The target was a Rap1a immunity protein domain-containing protein from an unclassified Colwellia.

Target sequence: MKILIFLALLSTPFFSQAEAGGNELLERCQLAVDIFDGKELKEGSDWKAHSCVAYITGLTTMNSLYSSDEFKKKDNKYFCRPQGVTNSQAVRVVLKHLKNNPKDLHESRTFLAVLALREAFSCKV

Starting binder sequence: GVMLKRVKKAKEKLLKLSKESGSKEANEMLKFVEENFDEIIEKGKKDLKLRLNFNAKMAEHIEKMEKKGDEKIADAAYKFLLLVKAYL

Predicted starting complex, target first:
């Protein structure tokens, strides 16, 4: 009886970490864009804005590695960012998509961000 | 342009807070930023290895600030780093 109670308590918490989704990304990318626009955030909030920018730049960096000769997987790109498009533009694109699609905010942040970037920066023929 | 102006303003705030602290960890971060800022701004858009190394070194400095409990400097460093990333 005591062993079963402990096993049940131990099995409960691990599912909560998979619930991070579009709502958190929306909040943090809004804070990042506010900084891009010259606004000051509440003290202690800049790390949240950094979290958005780090996440989006990680995605764009990883996506661009598929065009390198070392990987030879040019056809596996999820999106094709034009030369000269900055990471700040990528963040703004993702934020706009999240704001325009509130019905989808329960989905994973990776799915939403990649979808937004692919729609804005399609890989044409 | 406007984004570089934002980056420079965040740099100056970070450096000011680091000088006011005077801690070993803050001075190490200050020295790193002063020595590497011009290079990352001038070359970072085209040099992936330089970007990744700068980002990794900044993350190490921010972690040291967080472990020391210096949340004000860590937050200023987060703002600086996100703006560098966004500019590049």
């Amino acid at each position: 009886m005591k062993i079963l109670i402990f096993l049940a308590l131990l099995s409960t918490p691990f599912f909560s970490q998979a619930e991070a989704g579009g709502n958190e990304l929306l909040e943090r990318c809004q804070l990042a864009v506010d900084i891009f626009d010259g606004k000051e955030l509440k003290e202690g909030s800049d790390w949240k804005a950094h979290s958005c920018v780090a996440y989006i730049t990680g995605l764009t960096t990883m996506n661009s590695l598929y065009s390198s000769d070392e990987f030879k997987k040019k056809d596996n790109k999820y999106f094709c960012r034009p030369q000269g498009v900055t990471n700040s533009q990528a963040v703004r694109v993702v934020l706009k998509h999240l704001k325009n699609n509130p019905k989808d905010l329960h989905e994973s942040r990776t799915f939403l961000a990649v979808l937004a970037l692919r729609e804005a920066f399609s890989c044409k023929v | 342009g406007v984004m570089l102006k934002r980056v420079k303003k965040a740099k100056e705030k970070l450096l000011k807070l680091s000088k006011e602290s005077g801690s070993k960890e803050a001075n190490e971060m200050l020295k790193f930023v002063e020595e590497n800022f011009d290079e990352i701004i001038e070359k970072g858009k085209k040099d992936l290895k330089l970007r990744l190394n700068f980002n990794a070194k900044m993350a190490e400095h921010i972690e040291k600030m967080e472990k020391k409990g210096d949340e004000k400097i860590a937050d200023a460093a987060y703002k600086f780093l996100l703006l560098v990333k966004a500019y590049l």

Every structure and effect described here was predicted, and none was measured.

We began with Leu82Ala, in the binder's fourth helix, where leucine rested against the target's Ile35, Ala49, His50 and Val53. For binding to the target, the substitution was predicted to be highly beneficial, and this variant became the incumbent, our best design so far. Alanine kept only His50 and Val53, while the binder's Asp75 gained a hydrogen bond to the backbone of target Ser45. The smaller side chain probably let the helix settle more comfortably.

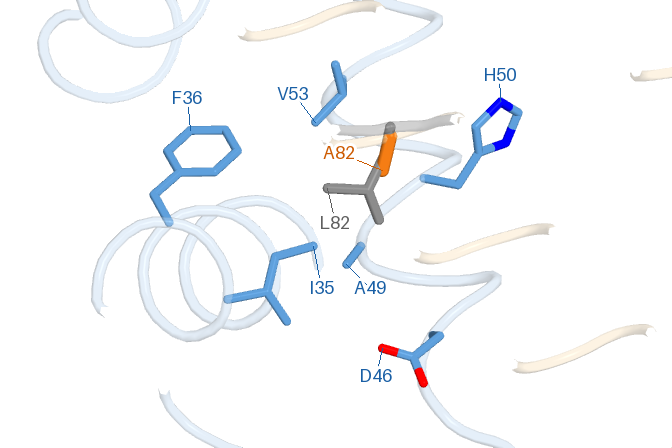
Leu82Ala beside target Ile35, Ala49, His50 and Val53, with the old side chain gray, the new one orange and target residues blue. Dashes in these pictures mark polar contacts in a single prediction; some don't hold up in repeat predictions, and the text doesn't count them.

Leu15Glu changed a first-helix residue with no lasting target contact. Next to the incumbent, this variant was predicted to bind about equally well, and it was not kept. Glutamate also stayed clear of the target, which may explain why the charge mattered so little.

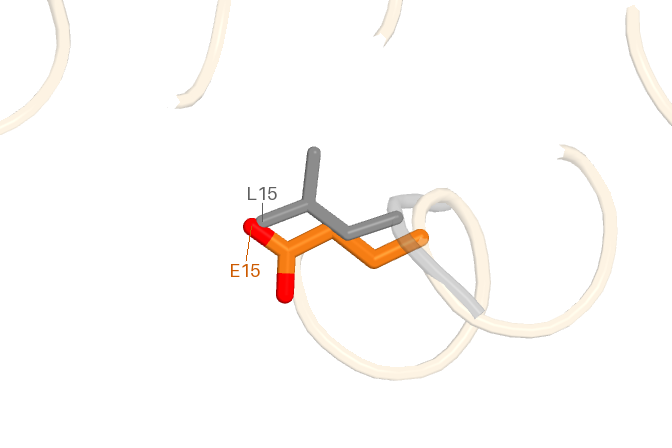
Leu15Glu, with no target residue near enough to draw.

Then came Ala86Gly/Leu88Phe. Ala86, in helix four, touched target Phe36 and Ser88 and shared a backbone hydrogen bond with the latter; the binder's terminal Leu88 only grazed target Asn87. The variant's affinity was estimated to be higher than the incumbent's, so both substitutions were carried forward. Gly86 gave up the side-chain contacts but added backbone hydrogen bonding to Ser88, and the backbone of Phe88 bonded to target Arg81. A closer backbone fit may have helped, though neither substitution could be credited alone.

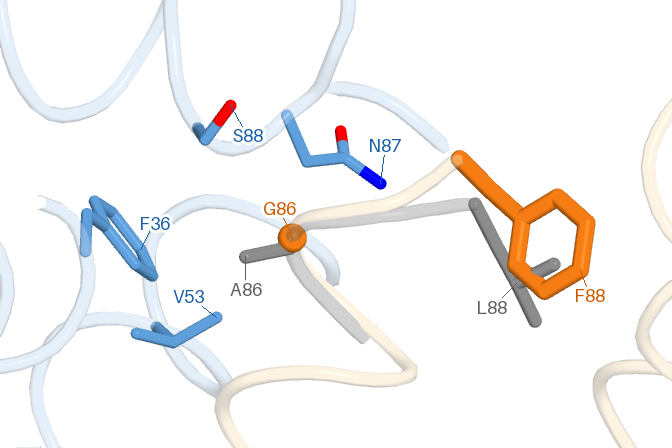
Ala86Gly/Leu88Phe near target Phe36, Val53, Asn87 and Ser88.

Lys85Met replaced a fourth-helix lysine that hydrogen-bonded to target His50 and, through its backbone, to Asn87. Computationally, this binder bound unfavorably compared with the incumbent and was set aside. Methionine kept the backbone bond and lay against target Val53 and Ala54, but these nonpolar contacts apparently could not make up for leaving His50 without its polar partner.

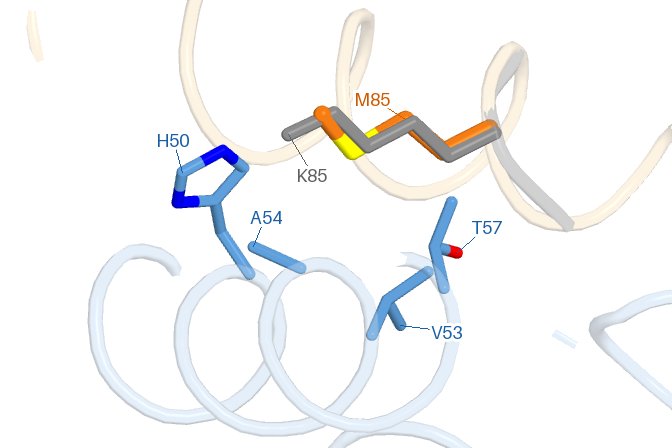
Lys85Met among target His50, Val53, Ala54 and Thr57.

Asp75Ser/Lys85Met combined that substitution with another in helix four. Asp75 bonded to the backbone of target Gly44 and touched Gly44 and the like-charged Asp46. Grafting the pair onto the incumbent greatly loosened its predicted grip, so we left it behind. Ser75 bonded to Asp46, Met85 met target Ala54 and Thr57, and the binder's Ala82 lost target Val53. Giving up the His50 and Gly44 bonds together may have unsettled the helix.

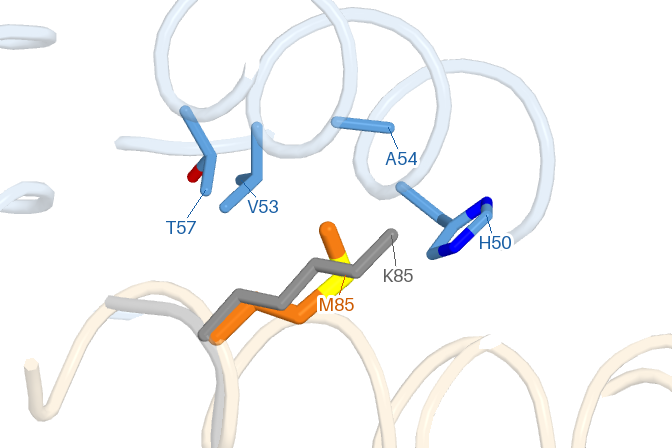
Lys85Met from the paired variant, with target His50, Val53, Ala54 and Thr57.

In Lys9Gly/Leu52Ala, the first-helix lysine had no persistent target contact, and the third-helix leucine just brushed target Thr61. The pair was predicted to be very harmful to binding and was dropped. No reliable bound arrangement emerged. Glycine tends to weaken helices and alanine removes hydrophobic bulk, so the binder's own fold may have suffered.

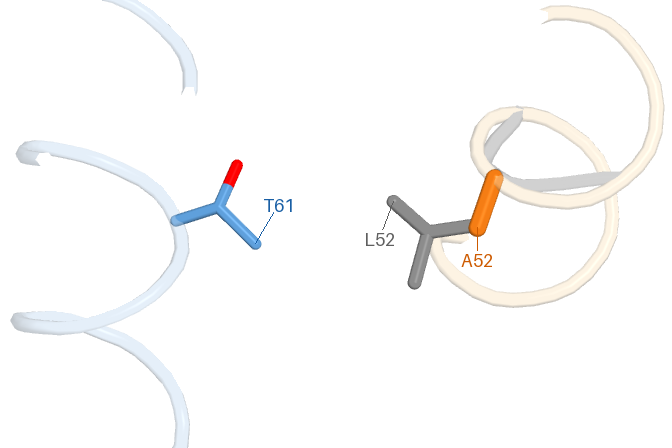
Leu52Ala near target Thr61, overlaid on the incumbent's pose.

Next was Asp75Ser by itself, removing the aspartate that lay against target Gly44 and Asp46. This variant was predicted to bind as well as the incumbent, which stayed in place. Serine bonded to Asp46, so relief from charge repulsion may have offset the lost Gly44 bond. The substitution thus appeared costly only in the company of Lys85Met.

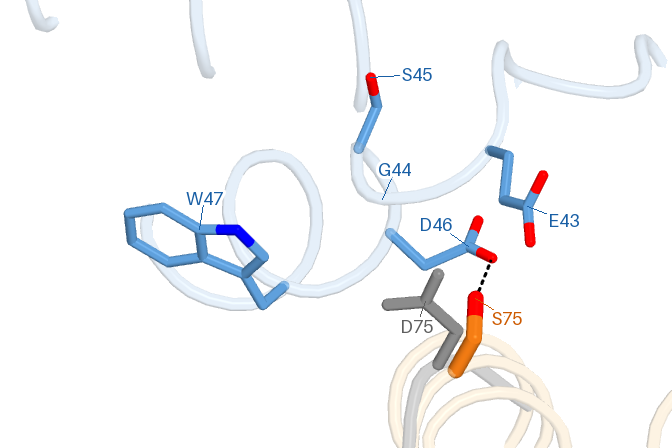
Asp75Ser beside the target stretch from Glu43 to Trp47.

Asp75Ser/Leu81His again replaced that aspartate, along with a fourth-helix leucine resting on target His50. Its affinity was estimated to be close to the incumbent's, and it was not adopted. Ser75 bonded to Asp46 as before. His81 touched and hydrogen-bonded to His50, while the binder's Lys85 let go of His50 and lay against target Val53 and Ala54. One polar partner seemed to have replaced another.

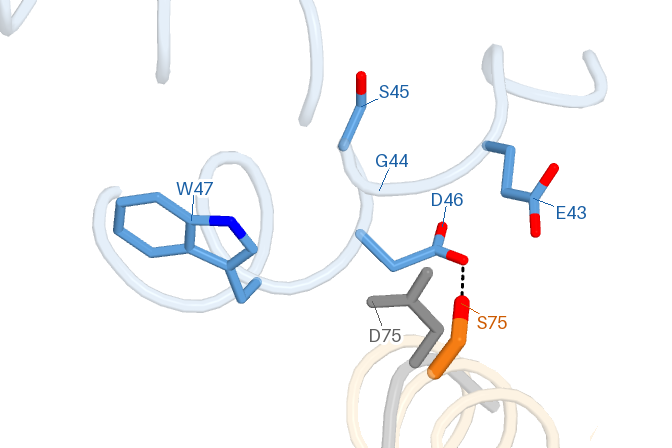
Asp75Ser from the variant with Leu81His, beside target Gly44, Ser45 and Asp46.

Lys9Ile/Leu48Phe altered the noncontacting Lys9 and a third-helix leucine that leaned on target Thr61. Computationally, this binder bound very unfavorably compared with the incumbent and was discarded. It could not be placed on the target with confidence. Phenylalanine may have been too bulky, but both variants lacking Lys9 had fared badly, so losing the lysine was also a possible cause.

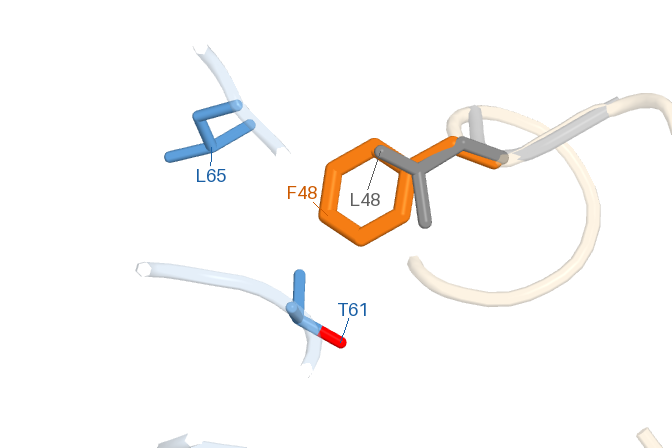
Leu48Phe near target Thr61 and Leu65, overlaid on the incumbent's pose.

Lys57Glu/Asp75Ser reversed a third-helix charge that had no regular target partner, and again removed the aspartate beside target Gly44 and Asp46. Grafting these onto the incumbent left its predicted grip essentially unchanged, and neither was retained. Ser75 bonded to Asp46 once more, while Glu57 found no partner, presumably lying too far away to matter.

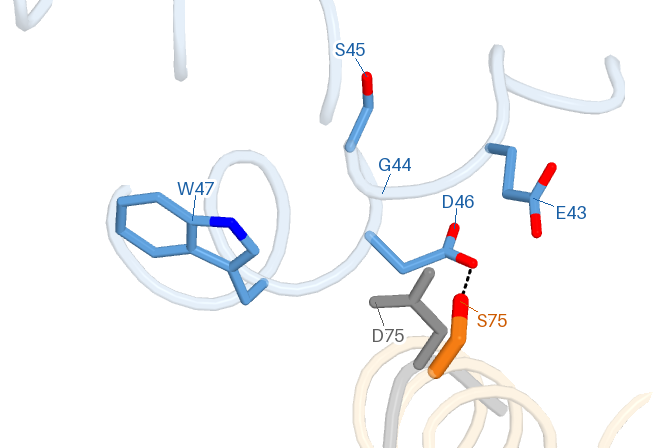
Asp75Ser from the variant with Lys57Glu, beside target Glu43 through Trp47.

We then took Leu81His alone, replacing the leucine against target His50. For binding, it was predicted to be inconsequential, and the incumbent stood. His81 again took over the His50 hydrogen bond as Lys85 turned to target Val53 and Ala54, and the binder's Asp75 eased off target Gly44. Set beside Lys85Met, this suggested that His50 needed a polar partner but could accept one from either position.

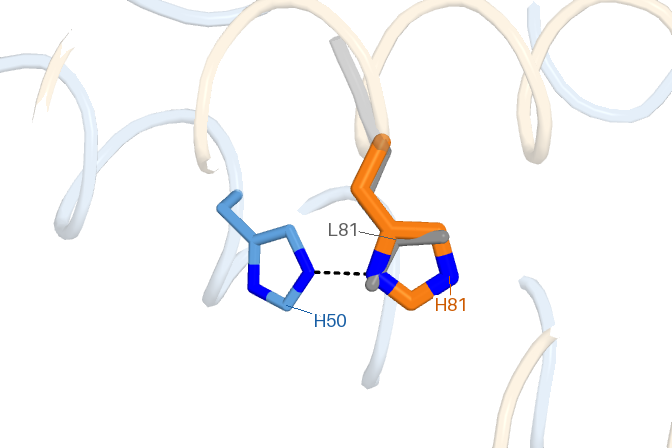
Leu81His beside target His50.

Met3Arg/Phe88Arg changed both ends of the binder. Met3, in helix one, lay against target Phe36, and the Phe88 backbone bonded to target Arg81. Next to the incumbent, the variant was predicted to bind far worse, and it was set aside. No dependable complex was found. Arginine might have suited the nonpolar Phe36 contact poorly or been repelled by Arg81; the pairing could not tell us which, if either.

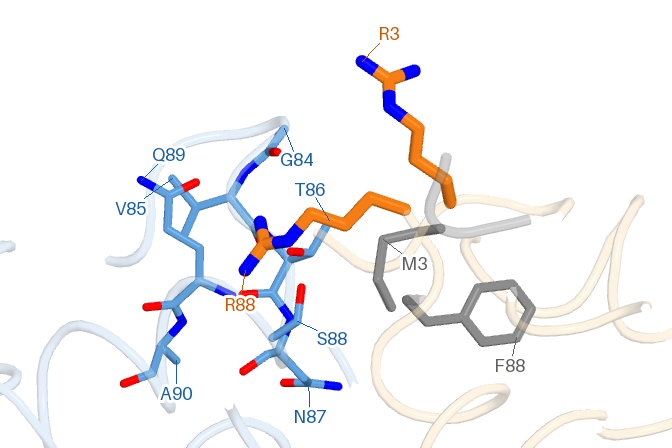
Met3Arg/Phe88Arg overlaid on the incumbent's pose, with target Gly84 through Ala90.

Lys72Arg/Phe88Trp replaced a fourth-helix lysine lacking stable target contacts and the phenylalanine whose backbone reached target Arg81. The estimated affinity was near the incumbent's, and the pair was not kept. Arg72 formed a salt bridge with target Glu43, while Trp88 lost the Arg81 bond and merely skimmed Thr86 and Asn87. Elsewhere, the binder's Asp75 gained bonds to the target's Ser45 and Trp47 backbone, Met3 reached target Ser88, and Tyr78 left target Asp46. Gains and losses may have cancelled.

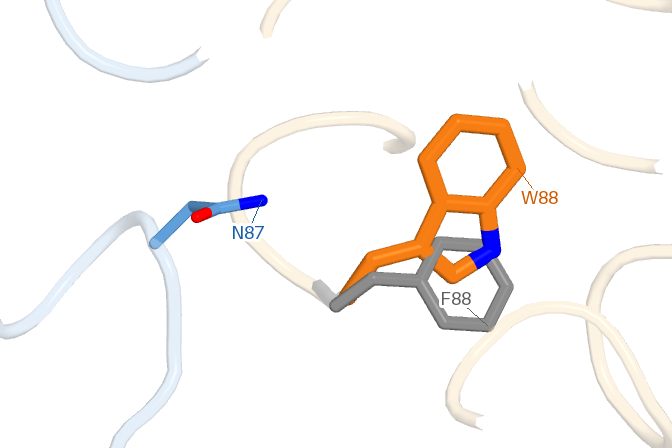
Phe88Trp from the paired variant, beside target Asn87.

Leu83Phe changed a fourth-helix leucine nestled against target Ile35 and Phe36. Computationally, this binder bound far less favorably than the incumbent and was dropped. Phenylalanine touched the same residues, and the binder's Arg6 lost contact with target Gly38. That small shift hardly explained so large an effect, though the rigid ring may have crowded the site.

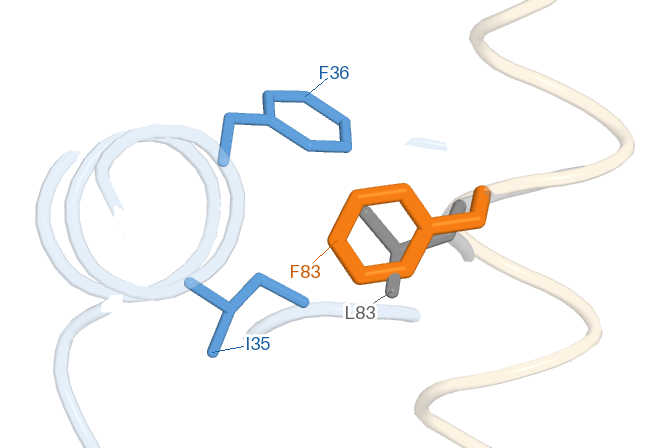
Leu83Phe against target Ile35 and Phe36.

Arg6Lys replaced a first-helix arginine that bonded to the backbone of target Phe36 and Asp37 and lay along both and Gly38. Grafting it onto the incumbent loosened the predicted grip, so arginine stayed. Lysine held on to Phe36 alone. With charge conserved, the likely difference was arginine's broad guanidinium group, which can bridge neighboring backbone carbonyls.

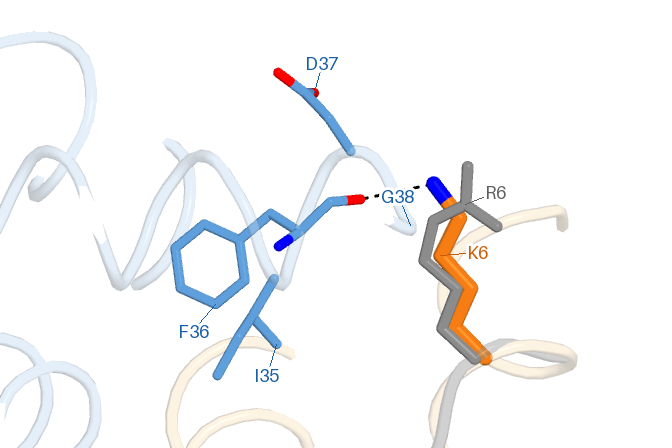
Arg6Lys beside target Phe36, Asp37 and Gly38.

Lys85Ile/Gly86Leu replaced the lysine bonded to target His50 and Asn87 and the glycine bonded to target Ser88. The pair was predicted to be severely harmful to binding and was not retained. The model gave no trustworthy placement. Isoleucine could offer His50 no hydrogen bond, and leucine may have blocked the close backbone approach, but their effects were not separated.

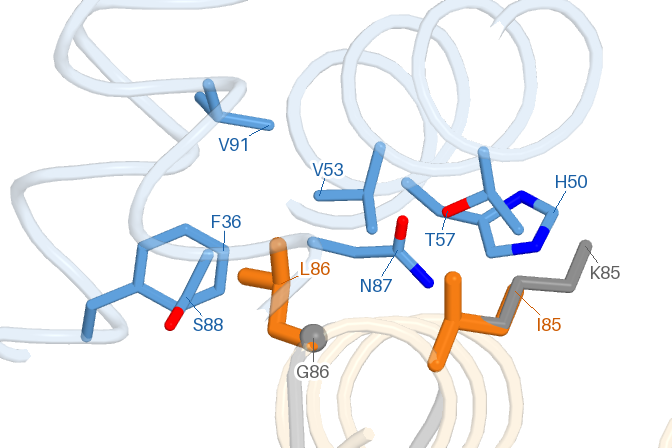
Lys85Ile/Gly86Leu overlaid on the incumbent's pose, with target Phe36, His50, Asn87 and Ser88.

Tyr78Asn/Leu83Val changed the fourth-helix tyrosine lying across target Asp46, Trp47 and His50, and the leucine against Ile35 and Phe36. Next to the incumbent, it was predicted to bind much worse and was discarded. Its position on the target was uncertain. Both replacements were smaller and less suited to a helix, so either might have cost contact surface or stability.

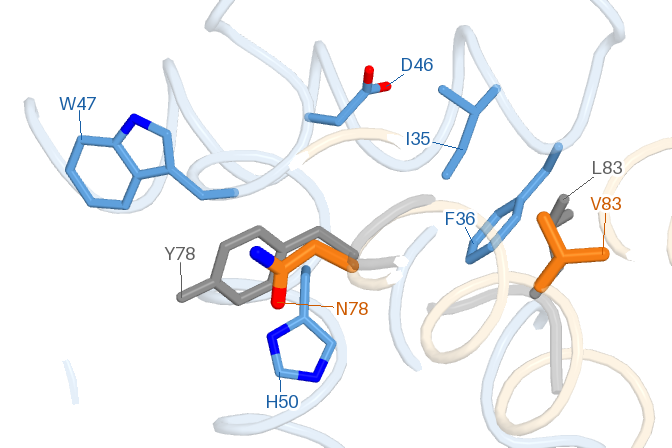
Tyr78Asn/Leu83Val overlaid on the incumbent's pose, with target Ile35, Phe36, Asp46, Trp47 and His50.

The best design overall was therefore Leu82Ala/Ala86Gly/Leu88Phe, with a confidently modelled interface and far better predicted binding than the starting binder.

Final binder sequence: GVMLKRVKKAKEKLLKLSKESGSKEANEMLKFVEENFDEIIEKGKKDLKLRLNFNAKMAEHIEKMEKKGDEKIADAAYKFLALVKGYF

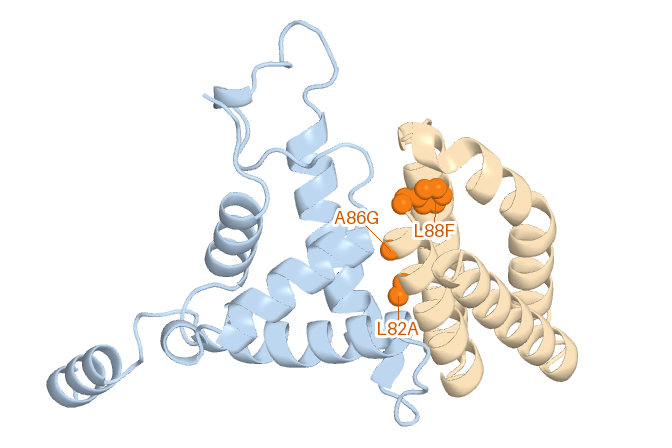
The final complex, with the target pale blue, the binder pale orange and the substituted side chains as orange spheres.

For this target, the predictions favored a fourth helix that sat close to the surface, with a small side chain at binder position 82, facing target His50 and Val53. Leucine suited binder position 83, against target Ile35 and Phe36, and arginine suited position 6, along the target's Phe36 and Asp37 backbone. Target His50 appeared to want a hydrogen-bonding partner, from binder Lys85 or His81. The binder's Gly86 and Phe88, favored as a pair, offered backbone bonds to target Ser88 and Arg81.

Binder Met3, Leu48 and Tyr78 supplied further nonpolar contact but were never varied alone, and Lys79, salt-bridged to target Glu40, went untested. Binder positions 15, 57 and, by itself, 75 tolerated the changes tried. The predictions argued against bulk at binder positions 82 and 83, lysine in place of Arg6, and a nonpolar residue at 85 that left the target's His50 without a partner.